Substitutions in a minibinder against a Streptomyces helicase associated domain-containing protein

The target was a helicase associated domain-containing protein from Streptomyces, possibly a single domain of it.

Target sequence: MSHTITPSGSQTHRPSQWLPKTTPHWLSYNPLETTPDIEVHRTRLAAADEHTHRARVRIPGDAGFETNLGAARVYHELHGTLAAPRGATVLDIAIGQWLTNVRRPGGLGKDPARAQRRAAALTAIDPDWNPGTLGWTVDWQRHYTYLAQLLAEGARPATIVPGVTRHGEDIGRWLASQRRNWDRLNAEQQHRLAELGVKKAPRARKTAAKTATASGPRAGGEPFQKGLKALQQYVAREGRLPGRAVVERLPDGTEHRTGNQKARRDKLDPAQLSALAEAGVHWAAG

Starting binder: MEKSADALIELMMIMYKRGKLDFDQIIDYLASYFEKNYSKEEYEAFLAFLKEYKEDLKEAFEKSENPEKVLKNFIKHFFKLIE

Predicted starting complex, target first:
């Protein structure tokens, strides 16, 4: 490794040593990295990379598409999906609108061969980039992907309750809706959710009453309890009640808005009010 | 944690080669990217990293035959430092 240019710790002690550079080795493009040996390697890689770069679908003479495809890659790197909201941007590029446009009939152009190459480029980034062809919406694909990410990061399915968000989307509310409206999903949607461990919601007729009784000392459902835990964690750390804008992160990685607005007081049952009062929320004690 | 900026760097280099960005704008976009997509602690660490190495980065970027690699190495080194 002749390119390791770690300045000697003795530079301050032995300044007479000649050092031809001041840039850290990890930062500079060192001319030694272009030695004939390296150049031969680059030539061989350039030939192979030409085929690999074609797999990345560089379309000659199509600078506008290449720029938007680059923005799509950035979006996917950040979100793990091309199912962007219509208003999404990357570096002021309107990627959400662009992806919406390319999904329309003819959106990849008039020439069938070019449209196929453009579609292949998008598929190479995200096989599910065009969920309409699979039978569901962009919004469904986005929420499904975020659910899968939360689970892959170690969240337990039972902890993904309303109020659990990812990239500003309430995944817990969405999941509860999918489970409640399971029969409205097509077979592939059901299959994908089932592979994640999601099941149709149980019939609610007796369950709601039984759950309230079986919870023992806990007030309210899981969403309330998670919010209460987040509130308690904030108070324990800060020594005061959170303001309206506070979002608290629990150890499981989920984020919860903890600022209870007094205006929602009339929607809480007595057990929920009692739990809030015990956590230090004074207006709940009345 | 899946921390990568390679796609962003590739996009910025496309725009730079087309004359749509200069170096200072690339730095601004990198800072905004960390502000929007990483924790406050990670963002503040990145700003400190920039403060220490921005002039070295600018020199390496402007002199390099492969400025994209210079940016990728810069960001790779940052990620190694905060792991």

All structures and changes in binding reported here were predicted by computation, and none was measured.

(1) The first variant combined Leu11Gly and Tyr53Ser. Binder Leu11 had nestled among target Thr67, Gly70, Ala71, Val74, Leu91 and Ile93, while Tyr53 lay against target Pro24 and Trp26. The variant ranked far lower than the starting binder, which remained the parent sequence. No reliable pose emerged, probably because hydrophobic bulk had been stripped from two patches at once; glycine also tends to destabilize helices.

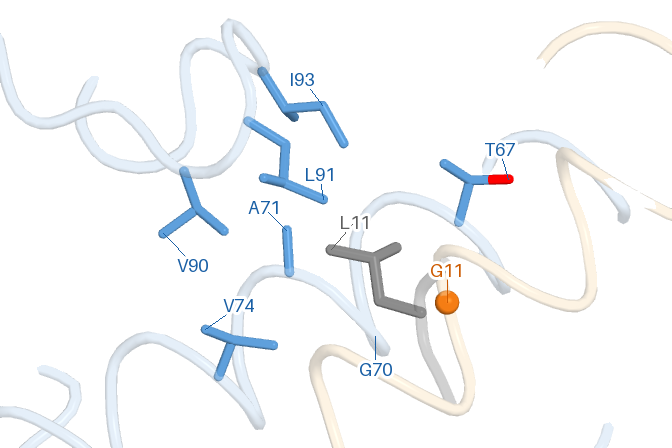
Leu11Gly overlaid on the parent's pose near target Thr67, Val74, Leu91 and Ile93, with the old side chain gray, the new orange and target residues blue. Dashes in these pictures mark polar contacts in a single prediction; the text goes by what most predictions agree on, which may be fewer bonds.

(2) Asp56Tyr, Ser64Ile and Phe74Met replaced binder residues that touched target Pro24, Tyr29, and Trp26 with Leu27, respectively. The ranking was essentially unchanged, and the parent was kept. In a shifted pose, Tyr56 met target Leu27, Ile64 stayed on Tyr29, and Met74 held only Trp26. Gains and losses may have cancelled.

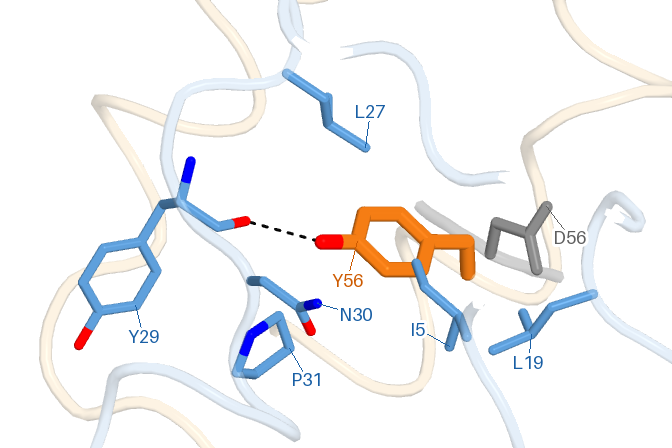
Asp56Tyr near target Leu27, Tyr29 and Pro31, with the parent overlaid on the new pose.

(3) Lys3Arg, Leu8Phe and Tyr29Lys came next. Binder Leu8 and Tyr29 both rested on target Leu91, and Lys3 had no stable partner. The modelled interface improved, and this variant became the parent sequence. Phe8 reached target Val74 as well as Leu91, Lys29 retained Leu91, and Arg3 remained free. The pose shifted, adding a backbone hydrogen bond between binder Asp6 and target Glu77. An aromatic ring bridging two aliphatic side chains plausibly helped, although no swap was tested alone.

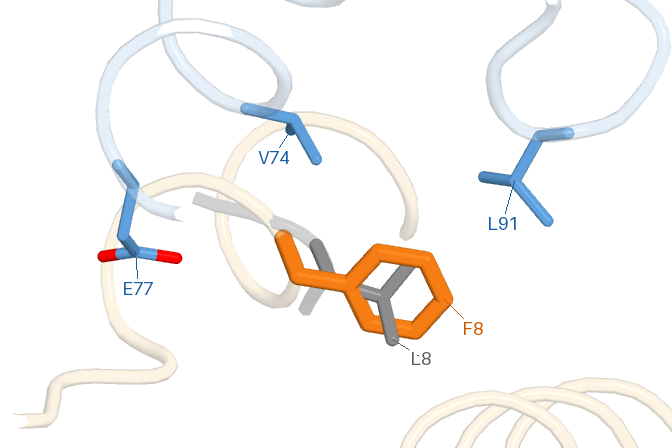
Leu8Phe beside target Val74, Glu77 and Leu91.

(4) Phe8Trp enlarged the binder's ring on target Val74 and Leu91. It came with Glu59Asp, at a residue grazing target Thr23, and Glu65Tyr, at one with no lasting contact. The result was expected to be a weaker binder and was dropped. Trp8 added target Val90, Asp59 hydrogen-bonded to Thr23, and Tyr65 met Arg42. These gains did not explain the decline.

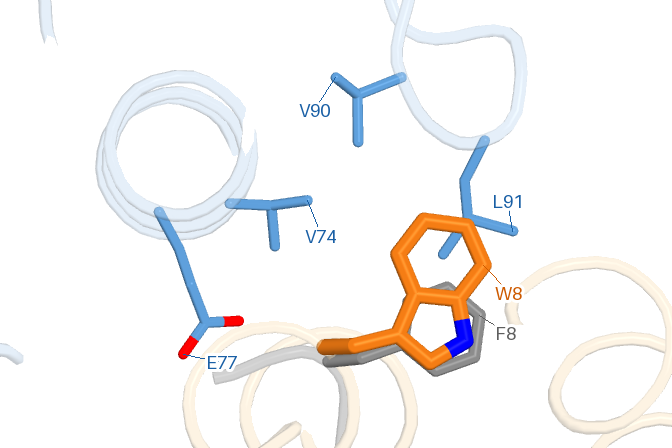
Phe8Trp among target Val74, Val90 and Leu91.

(5) Met1Arg, Leu57Asn and Lys69Glu were made together. Binder Met1 had been free of the target, Leu57 brushed target Leu27, and Lys69 lay on target Tyr29. The modelled interface deteriorated sharply, so the parent stood. The binder adopted a different pose, with none of the new residues in steady contact. A polar asparagine may have disturbed the binder's hydrophobic packing, or the reversed charge at position 69 may have been unfavorable.

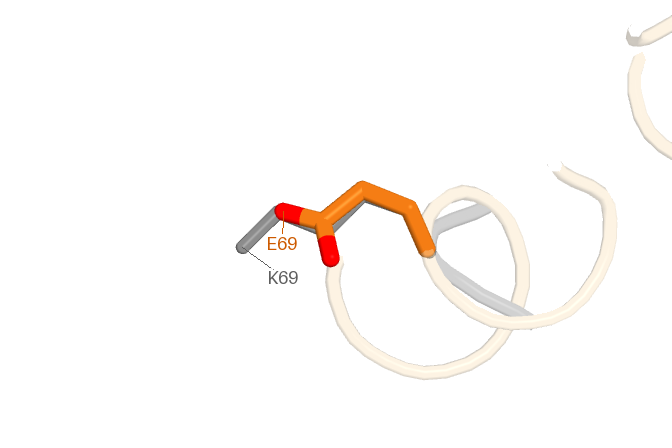
Lys69Glu, with the parent overlaid on the new pose and no target residue near enough to draw.

(6) Arg18Tyr replaced a binder arginine that leaned on target Ala63 and hydrogen-bonded to its backbone and to Thr67. Glu59Leu and Ser64Trp changed residues skimming target Thr23 and Tyr29. This variant ranked lower and was not retained. Tyr18 kept Ala63 but hydrogen-bonded to target Glu66 instead, Trp64 covered Tyr29, and Leu59 had no partner. As the pose shifted, binder Lys17 gained a salt bridge to Glu66 and Asp6 lost target Glu77. The new polar links perhaps failed to compensate for the old.

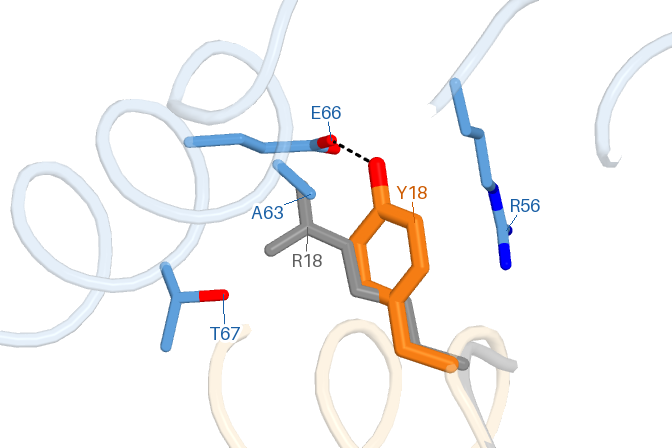
Arg18Tyr near target Ala63, Glu66 and Thr67, with the parent overlaid on the new pose.

(7) Ala7Met was paired with Lys29Ala. Binder Ala7 sat against target Arg73, Val74 and Glu77, with a backbone hydrogen bond to the last, and Lys29 touched target Leu91. The variant was expected to be a much weaker binder and was discarded. It could not be placed with confidence. Methionine may have crowded the closely apposed helices, while alanine would have left Leu91 less covered.

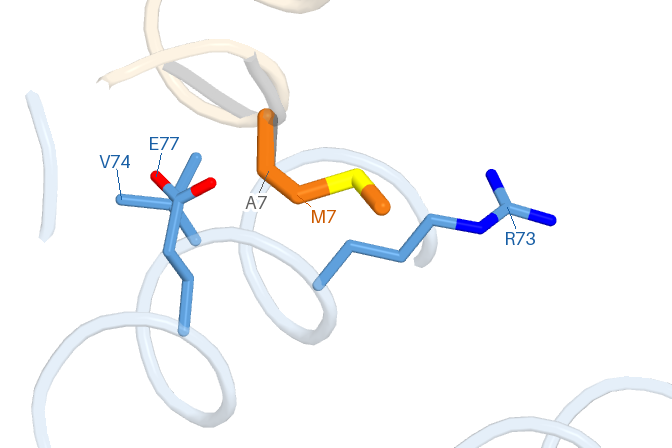
Ala7Met overlaid on the parent's pose by target Arg73, Val74 and Glu77.

(8) Leu57Val and Phe74Leu altered one binder residue at the edge of target Leu27 and another spanning Trp26 and Leu27. The modelled interface deteriorated, leaving the parent in place. After a shift in pose, Val57 pressed on Leu27, but Leu74 reached only Trp26. Phenylalanine may cover this pair better, although methionine had lost the same contact in variant 2 without a net cost.

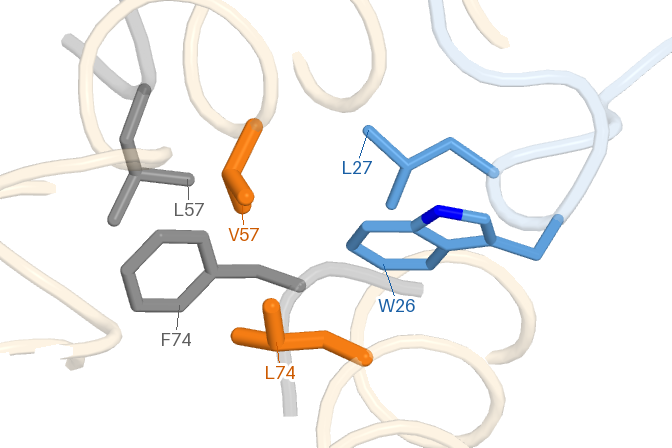
Phe74Leu and Leu57Val beside target Trp26 and Leu27.

(9) Arg18Gln and Lys69Gln neutralized two binder residues, the first bonded to target Ala63 and Thr67, the second lying on target Tyr29. The variant ranked higher and became the parent sequence. In the adjusted pose, Gln18 kept only the hydrogen bond to Thr67, and Gln69 had no steady partner. The contacts offered no explanation for the gain, but showed that a neutral amide could maintain the Thr67 bond.

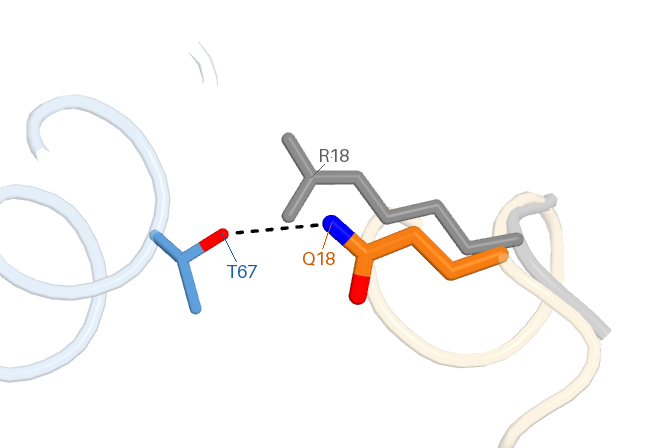
Arg18Gln beside target Thr67, with the parent overlaid on the new pose.

(10) Ala7Leu enlarged the binder residue facing target Arg73, Val74 and Glu77, while Ala48Val and Tyr53Lys changed positions then lacking stable contacts. A weaker binder was predicted, and the parent was kept. The pose was different: Leu7 retained its neighbors but lost the backbone hydrogen bond to Glu77, Lys53 grazed target Pro20, and Val48 stayed free. As in variant 7, bulk at position 7 may have prevented a close approach.

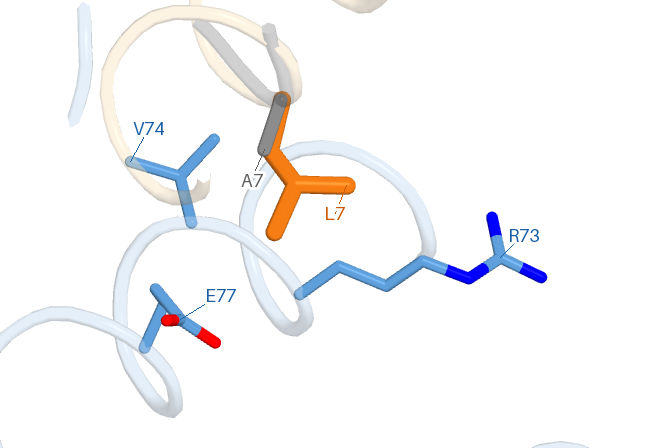
Ala7Leu near target Arg73, Val74 and Glu77, with the parent overlaid on the new pose.

(11) Leu11Val shortened the binder side chain lodged among target Gly70, Ala71, Val74, Leu91 and Ile93. Tyr33Met and Asn73Arg replaced residues resting on target Leu78 and brushing Trp26. The variant ranked far lower and was set aside. No dependable pose was found. Valine, though hydrophobic, was probably too short for the pocket and less suited to a helix, but the other swaps could have contributed.

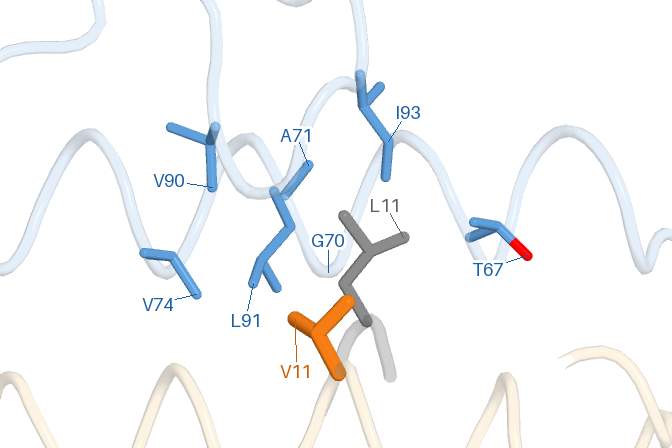
Leu11Val among target Gly70, Ala71, Val74, Leu91 and Ile93.

(12) Leu11Gln put an amide into the same pocket. It was joined by Ser4Gly, at a binder residue skimming target Glu77, and Tyr53Phe, at one without a steady partner. The modelled interface deteriorated greatly, and the parent stayed. The pose shifted, Gln11 touched only target Gly70 and Leu91, and binder Lys29 lost Leu91. Gly4 still skimmed Glu77, and Phe53 gained target Pro24 and Trp26. With variants 1 and 11, this suggested that the pocket needed both leucine's reach and its nonpolar character.

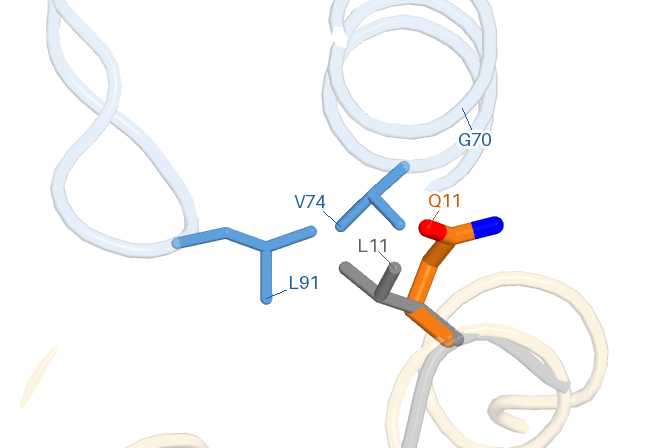
Leu11Gln near target Gly70, Val74 and Leu91, with the parent overlaid on the new pose.

(13) Phe8Leu restored the original binder residue facing target Val74 and Leu91, and Asn66Asp changed a loop position with no lasting contact. This variant ranked lower and was dropped. Leu8 touched both partners, and Asp66 stayed free. Binder Asn73 gained hydrogen bonds to the backbone of target Leu27 and Tyr29, while Asp6 lost its bond to Glu77. The near-isolated reversal supported a role for Phe8 in variant 3, perhaps through its broader surface.

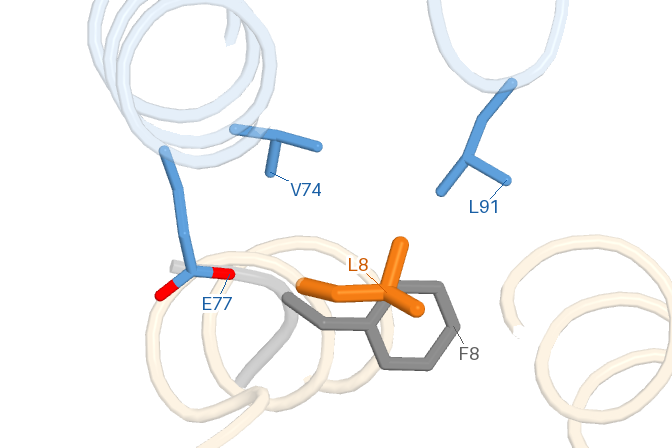
Phe8Leu beside target Val74, Glu77 and Leu91.

(14) Phe8Met again changed the binder's contact with target Val74 and Leu91, alongside Glu10Asn and Met12Gly at residues just reaching target Arg56 and Leu91. The variant was expected to be a weaker binder, so the parent was retained. Met8 held only Leu91, Asn10 and Gly12 had no stable partners, and binder Asp6 lost target Glu77. Binder Gln18 gained a hydrogen bond to target Ala63, and Lys29 a salt bridge to Asp92. These apparently did not offset thinner packing and a glycine within the helix.

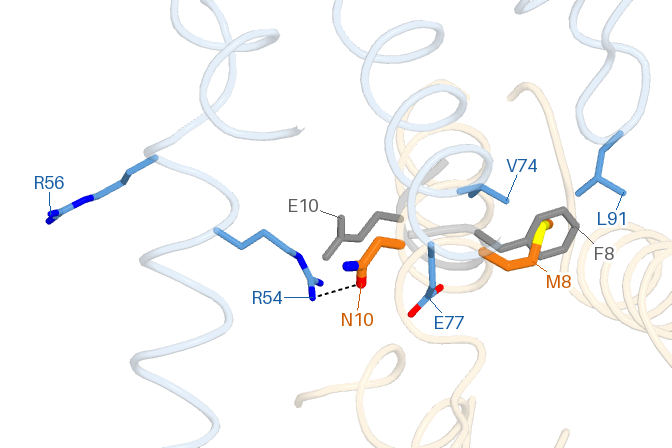
Phe8Met and Glu10Asn near target Arg56, Val74 and Leu91.

(15) Ser4Ala, Asp56Glu and His77Lys were introduced together. Binder Ser4 and Asp56 lay at the fringes of target Glu77 and Leu27, respectively, and His77 rested on target Trp26. The modelled interface improved, making this the parent sequence. Ala4 settled against target Glu77 and Leu78, Glu56 reached Pro24, and Lys77 kept Trp26. The shifted pose brought binder Arg3 onto Glu77, Gln69 onto target Pro31, and Asn73 into a hydrogen bond with the Leu27 backbone. Binder Asp6 and Ala7 lost their bonds to Glu77, and Ala7 left target Arg73. All three new residues favor helices, which may have helped alongside the added packing.

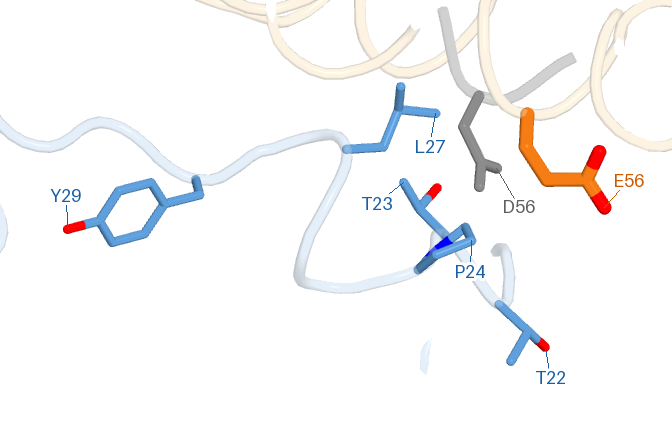
Asp56Glu near target Thr23, Pro24 and Leu27.

(16) Arg3Lys changed a binder residue salt-bridged to target Glu77, Glu56Ala shortened one lying on target Pro24, and Leu81Lys altered one with no steady contact. The variant ranked about level with the parent, which was kept. Lys3 merely grazed Glu77, Ala56 skimmed target Thr23, Pro24 and Leu27, and Lys81 stayed free. Binder Ile14 also lost target Glu66. These peripheral contacts thus seemed dispensable.

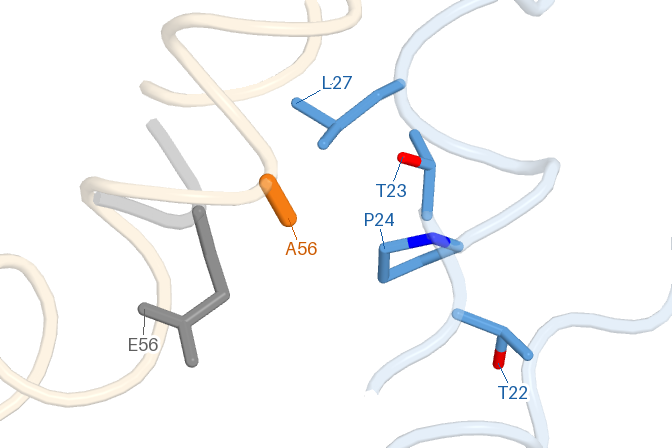
Glu56Ala near target Thr23, Pro24 and Leu27.

(17) Arg3Asp reversed the binder charge paired with target Glu77. Ala7Ser and Phe8Val changed residues on target Val74, with Phe8 also covering Leu91. The variant ranked lower and was not adopted. Asp3 lost the salt bridge, whereas Ser7 and Val8 kept their partners. Binder Met12, Met15 and Phe49 gained contacts with target Leu91, Ile93 and Trp26, respectively. Since losing the bridge had been tolerated in variant 16, repulsion from Glu77 or poorer hydrophobic cover were likelier causes.

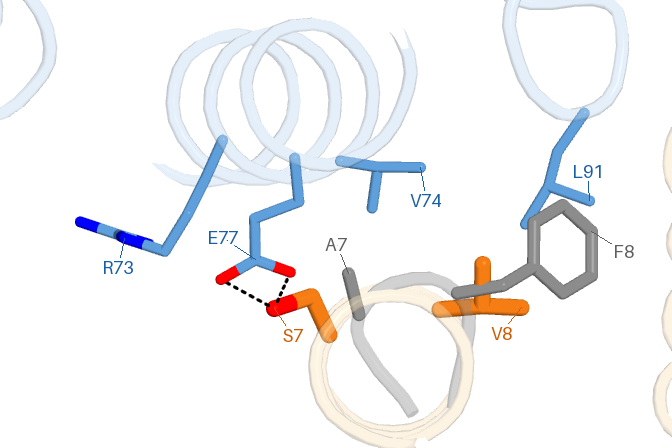
Ala7Ser and Phe8Val by target Arg73, Val74, Glu77 and Leu91.

The best design was variant 15, which accumulated Lys3Arg, Ser4Ala, Leu8Phe, Arg18Gln, Tyr29Lys, Asp56Glu, Lys69Gln and His77Lys. It ranked far higher than the starting binder and had a confidently predicted interface.

Final binder: MERAADAFIELMMIMYKQGKLDFDQIIDKLASYFEKNYSKEEYEAFLAFLKEYKEELKEAFEKSENPEQVLKNFIKKFFKLIE

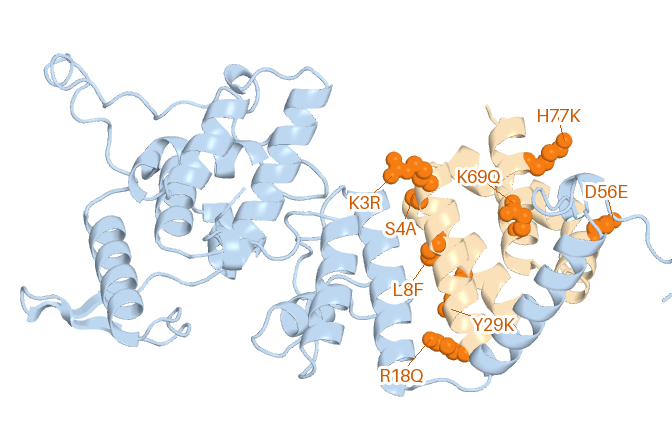
The final complex, with the target pale blue, the binder pale orange and side chains differing from the start as orange spheres.

Although the swaps were never tested singly, the predictions favored a hydrophobic anchor on the binder's first helix. Leu11 filled the pocket around target Ala71, Val74, Leu91 and Ile93, Phe8 bridged Val74 and Leu91, and small alanines at positions 4 and 7 fitted against the target helix. At the margins, the favored design hydrogen-bonded to target Thr67 through Gln18, paired an apparently optional Arg3 with target Glu77, and covered target Leu91 with Lys29 and Leu78 with Tyr33 and Asn37. At a second patch, binder Tyr53, Phe74 and Lys77 offered rings or a long side chain to target Trp26, while Asn73 hydrogen-bonded to the nearby backbone.

The predictions disfavored shorter or polar residues at binder position 11, bulky or polar ones at 7, and aliphatic residues or tryptophan at 8. Glycine in the first helix, replacements of Leu57 and an acidic residue facing target Glu77 also appeared only in lower-ranked variants. Added peripheral contacts did not by themselves predict stronger binding.